Side-chain chemistry of a minibinder against a putative acetyltransferase

How can a small helical protein cover a surface where acidic and hydrophobic side chains lie side by side? Burying a nonpolar group is generally favorable, but taking water away from a carboxylate is costly unless another partner replaces it. This site on a putative acetyltransferase from Gammaproteobacteria posed both problems at once. Every structure and every verdict on binding below came from computation, with no experimental measurement behind it.

Target sequence: MIRKATPADLPALLDIWLEATQQAHDFIEPSFWEGKFEDMRDHYLPSADVWLYERDGRPLGFFALQEHILAALFVSPSEHGQGIGSALLEKARSMTDGLELSVYERNSEAVAFYQKHGFCQIDLRTDQRAGHVELVMLDCTQMDGAERRAADREAVELMQPG

Starting binder: MKTLEEFAEEIKENPFQFRSIFKKFPEINEVSEEELLAFVDENKELFSPEYLKVLRFYIKYHWRRRR

Modelled complex:
């Protein structure tokens, strides 16, 4: 079940974020992410449009949108492989045109995940704080056929997309 | 235009770095979306079909986000 997050959810979302980001980024010291905790708690998550996936009242993953930017997408590591990330991504993609994100080049699982879902690289940059290359990726399925996307959305609403 | 030729060379030599290249050539923003896409079509032999698809997509995306 995907729903909009409330302030009461914030502690659970921070736990998901910290655990997932540290595991996904084993090439970066865990303390780097711990150093961002207050900023996530006090600025990033409160100012973003945050939606979460829950099961039996327990949050298992979430995404954060800032306009058309997918600023975060995280799933509890114990729940990987259950389609939660794909469900969250499809929700985010339905909420805006031209969904854009950044992902570290060395996070090869995340890169593969976004490529599988039709994202393509449009730039790269070095994250000066972490010292690693990030890919800037864009949802290349949404612009190529605005007319085709309208028809495809109608078909998707009748049948689950692949 | 000479700026467009330099832009095309940069796009060719620095694949999938479109945003950074657009920043290098701020005068490209004086060209209309239609004119830039036409320029890409005139020079399509310089790129693979797959690369052109992403480049065209990015051009349309770039112009949408300038508003």
């Amino acid at each position: 079940m995907i729903r909009k997050a409330t302030p009461a959810d914030l502690p659970a979302l921070l736990d998901i974020w910290l655990e997932a980001t540290q595991q996904a980024h084993d090439f970066i010291e865990p303390s780097f992410w711990e150093g961002k905790f207050e900023d996530m708690r006090d600025h990033y998550l409160p100012s973003a449009d945050v939606w979460l996936y829950e099961r039996d009242g327990r949050p298992l993953g979430f995404f954060a949108l800032q306009e058309h930017i997918l600023a975060a997408l995280f799933v509890s590591p114990s729940e990987h492989g259950q389609g939660i990330g794909s469900a969250l991504l499809e929700k985010a993609r339905s909420m805006t045109d031209g969904l854009e994100l950044s992902v570290y080049e060395r996070n090869s699982e995340a890169v593969a995940f976004y490529q599988k879902h039709g994202f393509c690289q449009i730039d790269l940059r070095t994250d000066q704080r972490a010292g690693h290359v990030e890919l800037v990726m864009l949802d290349c399925t949404q612009m190529d056929g605005a007319e085709r996307r309208a028809a495809d959305r109608e078909a998707v609403e009748l049948m689950q997309p692949g | 235009m000479k700026t467009l030729e330099e832009f095309a060379e940069e796009i060719k030599e620095n694949p999938f770095q479109f945003r950074s290249i657009f920043k290098k050539f701020p005068e490209i923003n004086e060209v209309s979306e239609e004119e830039l896409l036409a320029f890409v079509d005139e020079n399509k032999e310089l790129f693979s079909p797959e690369y052109l698809k992403v480049l065209r997509f990015y051009i349309k995306y770039h112009w949408r986000r300038r508003r």

The binder had 67 residues, and every residue numbered 68 or higher here belongs to the target. In the starting model, binder residues Phe16 to Ser20, running from a loop into helix 2, lay along the target strand from Gln121 to Leu124, with Arg19 reaching to Glu100. Binder helix 5 supplied Val54, Phe57, Tyr58, Tyr61 and Arg65, which met neighboring strand, loop and helical residues. Each mutant was made from, and compared with, the best design so far, called the parent.

1. K53E was predicted to be harmless, with no real gain. The binder's Lys53, in helix 5, had only grazed the target's Asp144, and Glu53 made no lasting contact. The position was probably too peripheral for a charge reversal to matter. Although Arg19 gained a backbone hydrogen bond with Ile122, the parent was kept.

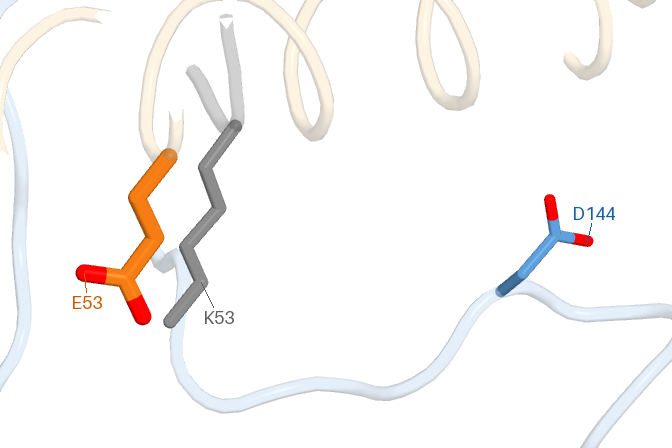
K53E beside target Asp144, with the old side chain in gray, the new one in orange and the target in blue. Here and below, any dashes link polar atoms that lie close in one sampled model; a bond that most other predictions lack is treated as absent in the text.

2. S20A+Y58I+Y61S was far inferior by the score. In the parent, Ser20 had hydrogen-bonded to the target's Asp123, Tyr58 had rested on Ile122, and Tyr61 had hydrogen-bonded to His68 and Glu100. The mutant could not be placed reliably on the target. Losing hydroxyl contacts and aromatic bulk together was a plausible cause, but no single substitution could be blamed.

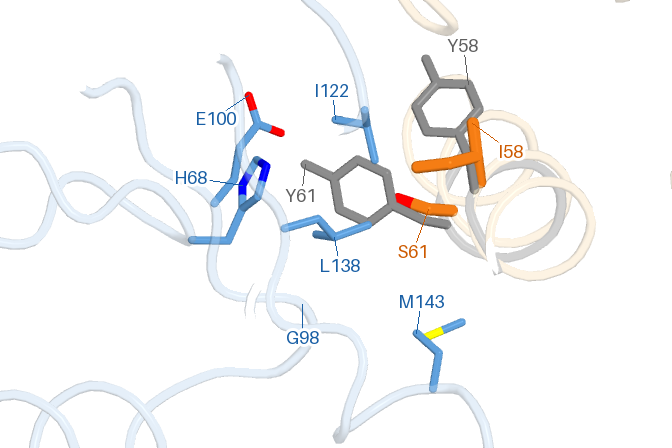
Y61S and Y58I laid onto the parent's pose, near target His68, Glu100, Ile122 and Leu138.

3. F18N was predicted to diminish binding. Phe18, in helix 2, had both lain against the target's Ile122 and shared a backbone hydrogen bond with it. Asn18 kept only the bond, suggesting that a small amide covered this nonpolar side chain poorly. Farther away, Tyr61 lost its bond to Glu100 and its packing against His68, and Arg65 lost its bond to Asp97.

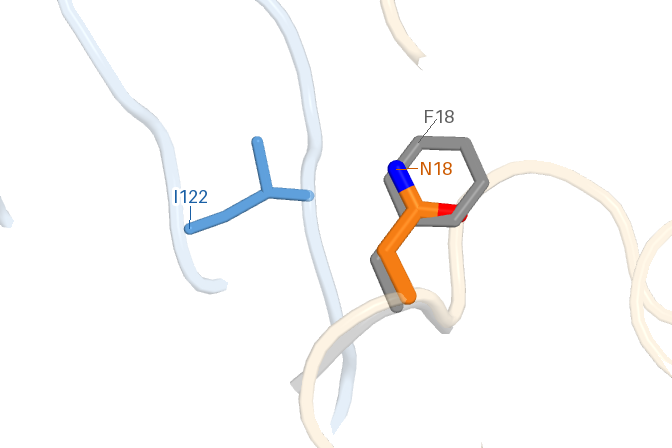
F18N next to target Ile122.

4. F16L+R19E+K60P came out level with the parent, which was retained. Leu16 preserved the loop's contacts with the target's Gln121 and Asp123, and Pro60 gave up only a marginal touch on Met143. Glu19 replaced a salt bridge with a negative charge close to Glu100 and Asp123. That should be unfavorable, as should proline in a helix, but new contacts may have compensated: Glu19 met Ile122 and made a backbone hydrogen bond to Asp123, while Arg64 paired with Asp97.

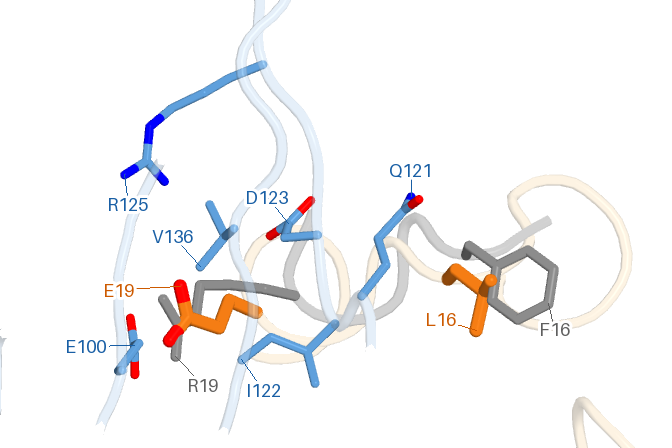
R19E and F16L among target residues including Glu100, Gln121, Ile122 and Asp123.

5. F18R+F57L+Y61P was predicted to be very harmful. No dependable bound arrangement emerged, so the new contacts were unknown. The parent's rings had covered the target's Ile122, the patch around Cys140 and the surface by His68, respectively. A charge beside Ile122, lost hydrogen bonds or a proline distorting helix 5 could each have contributed.

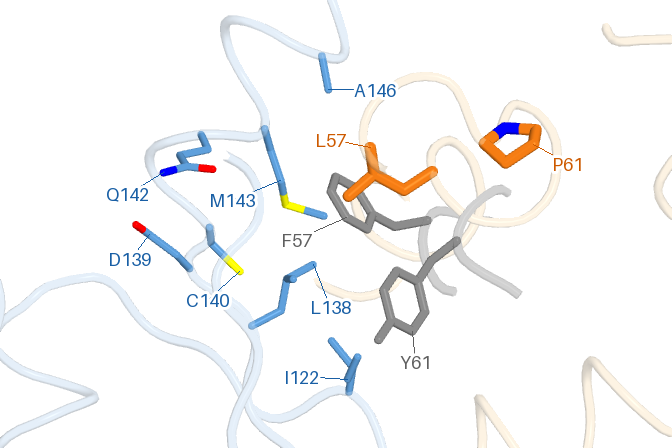
F57L and Y61P with target residues including Ile122, Leu138, Cys140 and Met143.

6. Y61L greatly diminished predicted binding. Leucine still touched the target's Gly98 and Leu138, but could not reproduce the tyrosine's hydrogen bonds to His68 and Glu100 or its packing against His68. New polar contacts from the binder's Arg64 and Arg65 did not make up the difference. This single substitution suggested that the spot needed a ring with a polar tip, beyond mere hydrophobic bulk.

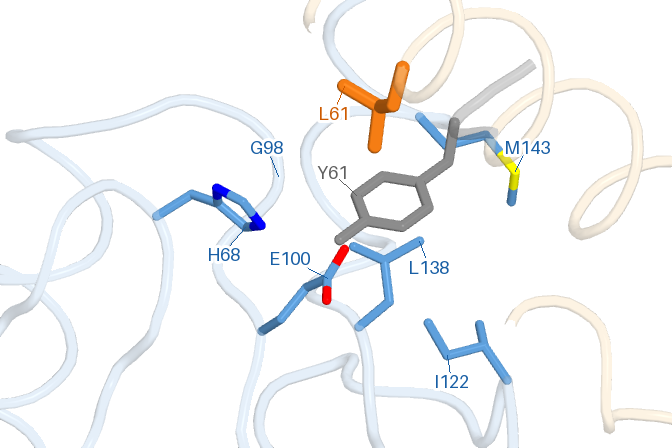
Y61L amid target His68, Gly98, Glu100, Ile122, Leu138 and Met143.

7. Q17R+F57L+Y58I scored as inferior to the parent. Arg17 still lay against the target's Leu124, and Ile58 against Ile122. Leu57, however, reached only Cys140, whereas phenylalanine had also met Leu138, Asp139, Met143 and Asp144. The smaller footprint might have mattered, though its effect could not be separated from those of the other substitutions.

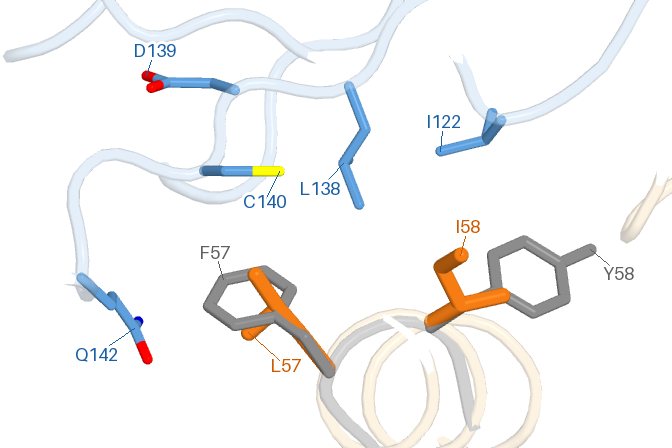
F57L and Y58I, with the parent laid onto the mutant's pose, near target Ile122, Leu138 and Cys140.

8. F16H was predicted to be harmful. In the binder's loop, histidine kept the backbone hydrogen bonds to the target's Gln121 and Asp123 and still leaned on Gln121. Histidine is more polar than phenylalanine and may cost more to bury, but the contacts themselves did not explain the decline.

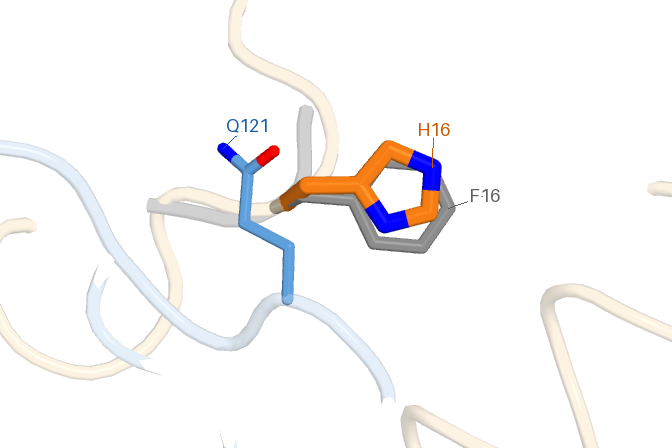
F16H beside target Gln121.

9. R19A+K53N+R64N was inferior by the score. Ala19 stayed against the target's Asp123 and made a backbone hydrogen bond with Ile122, but the salt bridge to Glu100 was gone. The asparagines gave up only faint contacts with Asp144 and Met143. The missing charge pair was a reasonable suspect, although it was not isolated, and mutant 4 had lost it without a net penalty.

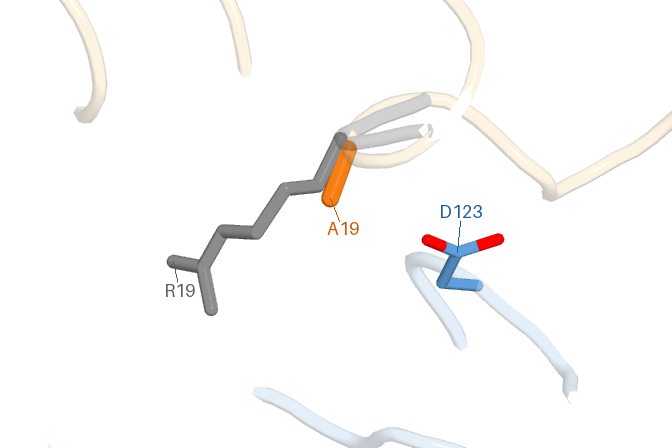
R19A near target Asp123, with the parent laid onto the mutant's pose.

10. With F18W, predicted binding diminished. Tryptophan retained both the backbone hydrogen bond and the side-chain contact with the target's Ile122, so no lost interaction accounted for the result. Perhaps the larger ring system fitted less comfortably against the strand.

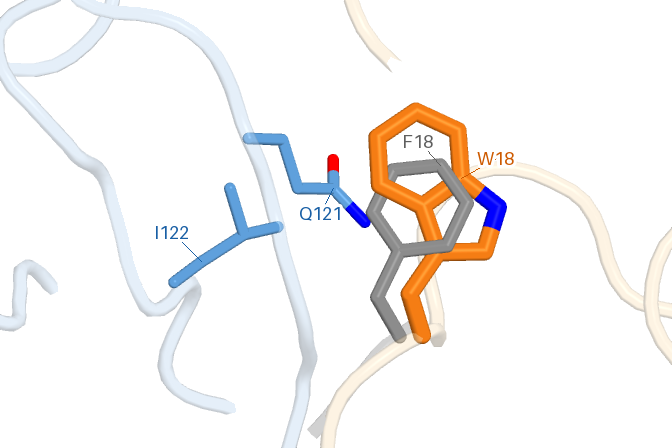
F18W alongside target Gln121 and Ile122.

11. R19K was predicted to boost binding, and this mutant became the parent. Lysine kept the salt bridge to the target's Glu100 and the contact with Asp123, and added a backbone hydrogen bond with Ile122. That bond had also appeared in mutants that brought no gain, so it was unlikely to be the whole explanation. Lysine's compact charged group may have suited the space between the acidic residues better than arginine's broad one.

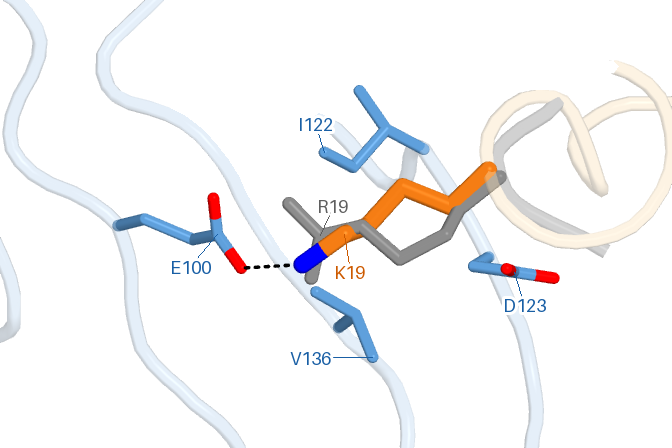
R19K with target Glu100, Ile122, Asp123 and Val136.

12. F57I was superior by the score and was carried forward with R19K. In this parent, Phe57 had touched the target's Leu138, Cys140 and Met143. Isoleucine kept Cys140 and Met143, while Tyr61, a helical turn away, gained packing against Glu100. A compact, branched side chain may have let helix 5 settle more favorably, even though it touched less of the target itself.

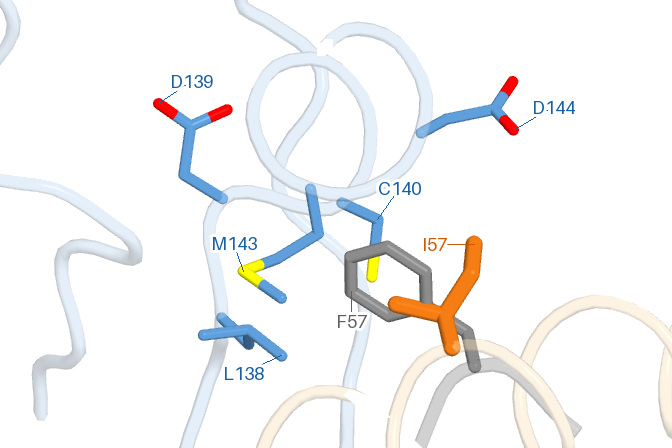
F57I facing target Leu138, Asp139, Cys140, Met143 and Asp144.

13. Q17D was predicted to be severely harmful. The binder's Gln17 had rested against the target's Leu124, whereas the shorter aspartate lost that contact and only brushed Ile122 and Asp123. The likely costs were an uncovered leucine and an added negative charge near an acidic strand residue.

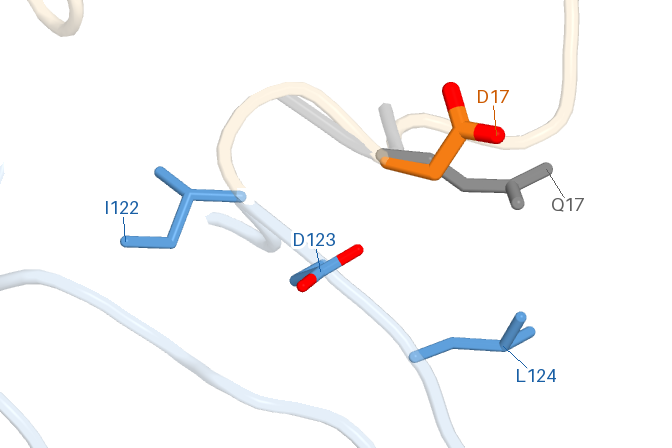
Q17D along target Ile122, Asp123 and Leu124.

14. F16Q+K19R+Y61F scored as far inferior. Gln16 kept the loop's contacts, and Arg19 kept the salt bridge to the target's Glu100 but came close to the like-charged Arg125. Phe61 lay against Asp97, Gly98 and Leu138, with no hydroxyl to bond to His68 or Glu100. This agreed with the lesson of Y61L, although the mutant also reversed a helpful substitution and altered a sensitive loop position.

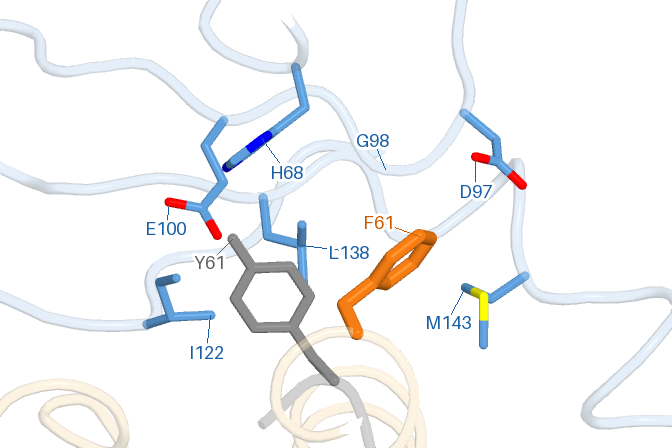
Y61F among target residues including His68, Asp97, Gly98, Glu100 and Leu138.

15. E9Q left predicted binding essentially unchanged, and the parent stayed. Neither glutamate nor glutamine at this helix 1 position made a persistent contact with the target. The binder's Tyr61 lost its packing against Glu100 at no evident cost.

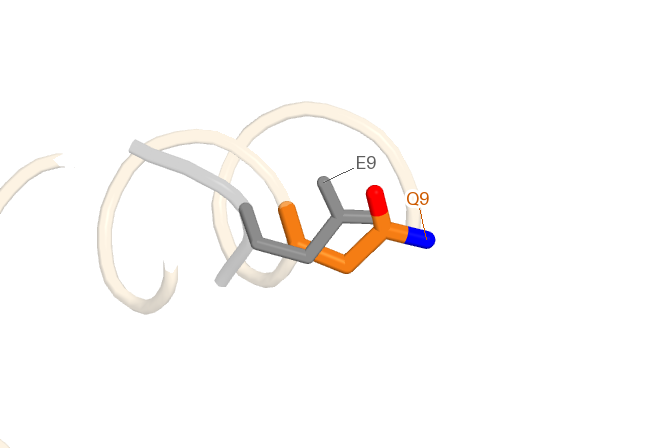
E9Q, with no target residue near enough to be drawn.

16. E13K+K53E+R64K was predicted to be harmless, but offered no advantage and was not adopted. Position 13 stayed clear of the target, and position 53 lost only its glancing contact with Asp144. Arg64 had formed a salt bridge with the target's Asp97 in this parent, and lysine preserved it, suggesting that either positive group could serve.

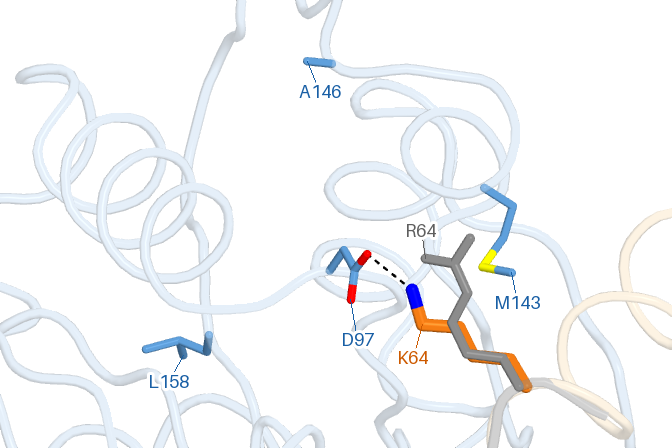
R64K with target Asp97, Met143, Ala146 and Leu158.

17. P15E+F18H+R67K sharply diminished predicted binding. Glu15 lost proline's slight contact with the target's Gln121, and position 67 remained out of contact. His18 kept the backbone hydrogen bond with Ile122 and lay against that residue, so the contacts offered little explanation. A loop loosened by losing proline, or a polar ring on a nonpolar surface, might have been responsible.

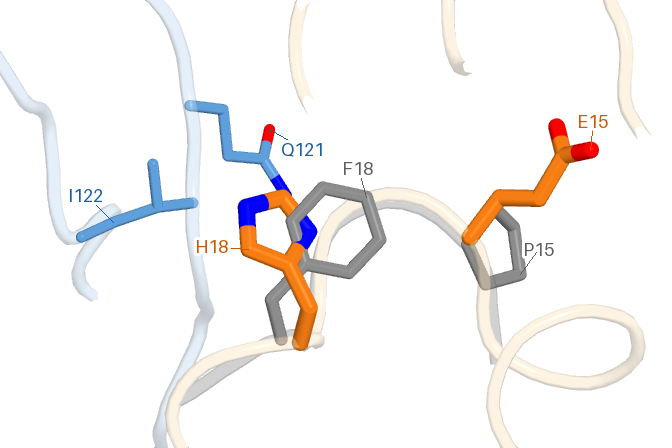
F18H and P15E near target Gln121 and Ile122.

18. E9Q+Y51V+K53E was predicted to be helpful, and all three substitutions passed into the new parent. None of the new side chains held a contact with the target, and only the faint touch of Lys53 on Asp144 was lost, so the interface did not explain the gain. E9Q and K53E had each been neutral alone. That pointed toward Y51V in helix 5 or a combined effect, but Y51V was never tested by itself.

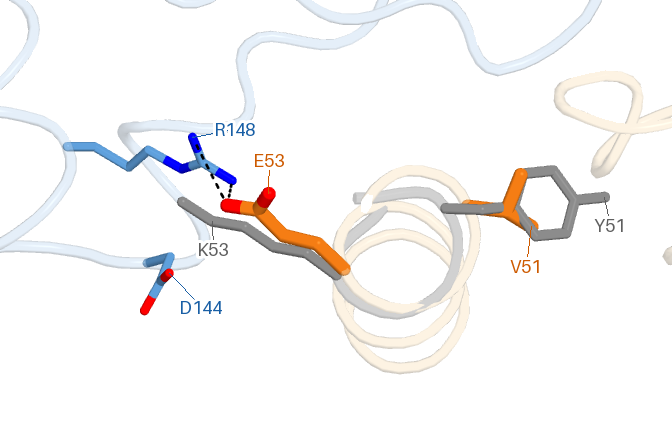
K53E and Y51V with target Asp144 and Arg148.

19. H62R was neither superior nor inferior by the score, and the parent was kept. Despite sitting next to Tyr61 in helix 5, neither side chain engaged the target, as can happen when successive helical residues point in different directions. The binder's Ile57, Tyr61 and Arg64 lost their packing against Met143 without a clear penalty.

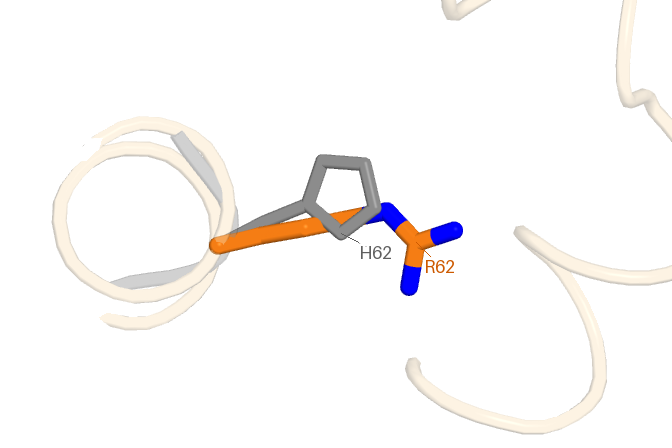
H62R, with no target residue close enough to be shown.

The best design overall was mutant 18, which carried E9Q+R19K+Y51V+K53E+F57I relative to the start. It was far superior to the starting binder by the score, and its interface was predicted with confidence.

Final binder: MKTLEEFAQEIKENPFQFKSIFKKFPEINEVSEEELLAFVDENKELFSPEVLEVLRIYIKYHWRRRR

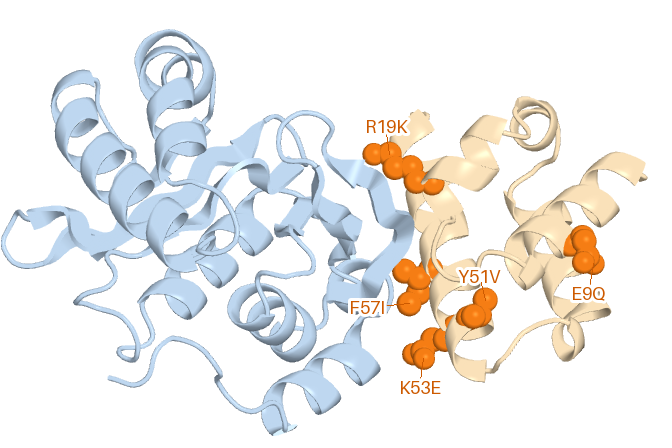
The whole final complex, with the target in pale blue, the binder in pale orange and the side chains that differ from the start as orange spheres.

The predictions favored a binder that followed the target strand from Gln121 to Leu124, making backbone hydrogen bonds and covering its side chains. Phenylalanine was preferred to histidine at binder position 16, where leucine was tolerated in one combination. Position 17 did best with a side chain long enough to reach Leu124, as glutamine did. Phenylalanine at 18 outperformed both a small polar residue and a larger ring beside Ile122. Lysine at 19 was the best partner tried for Glu100, and Ser20 hydrogen-bonded to Asp123.

On helix 5, the predictions most clearly favored Tyr61, whose ring covered Gly98 and Leu138 while its hydroxyl bonded to His68 and Glu100. Isoleucine at 57 suited Cys140 and Met143, and a positive residue at 64 paired with Asp97. Val54 against Cys120, Tyr58 against Ile122, and Arg65 by His68 and Asp97 completed the modelled interface, although, like Ser20, none was varied alone. The changes to avoid were removing the tyrosine at 61, placing aspartate at 17, and making position 18 more polar or bulkier.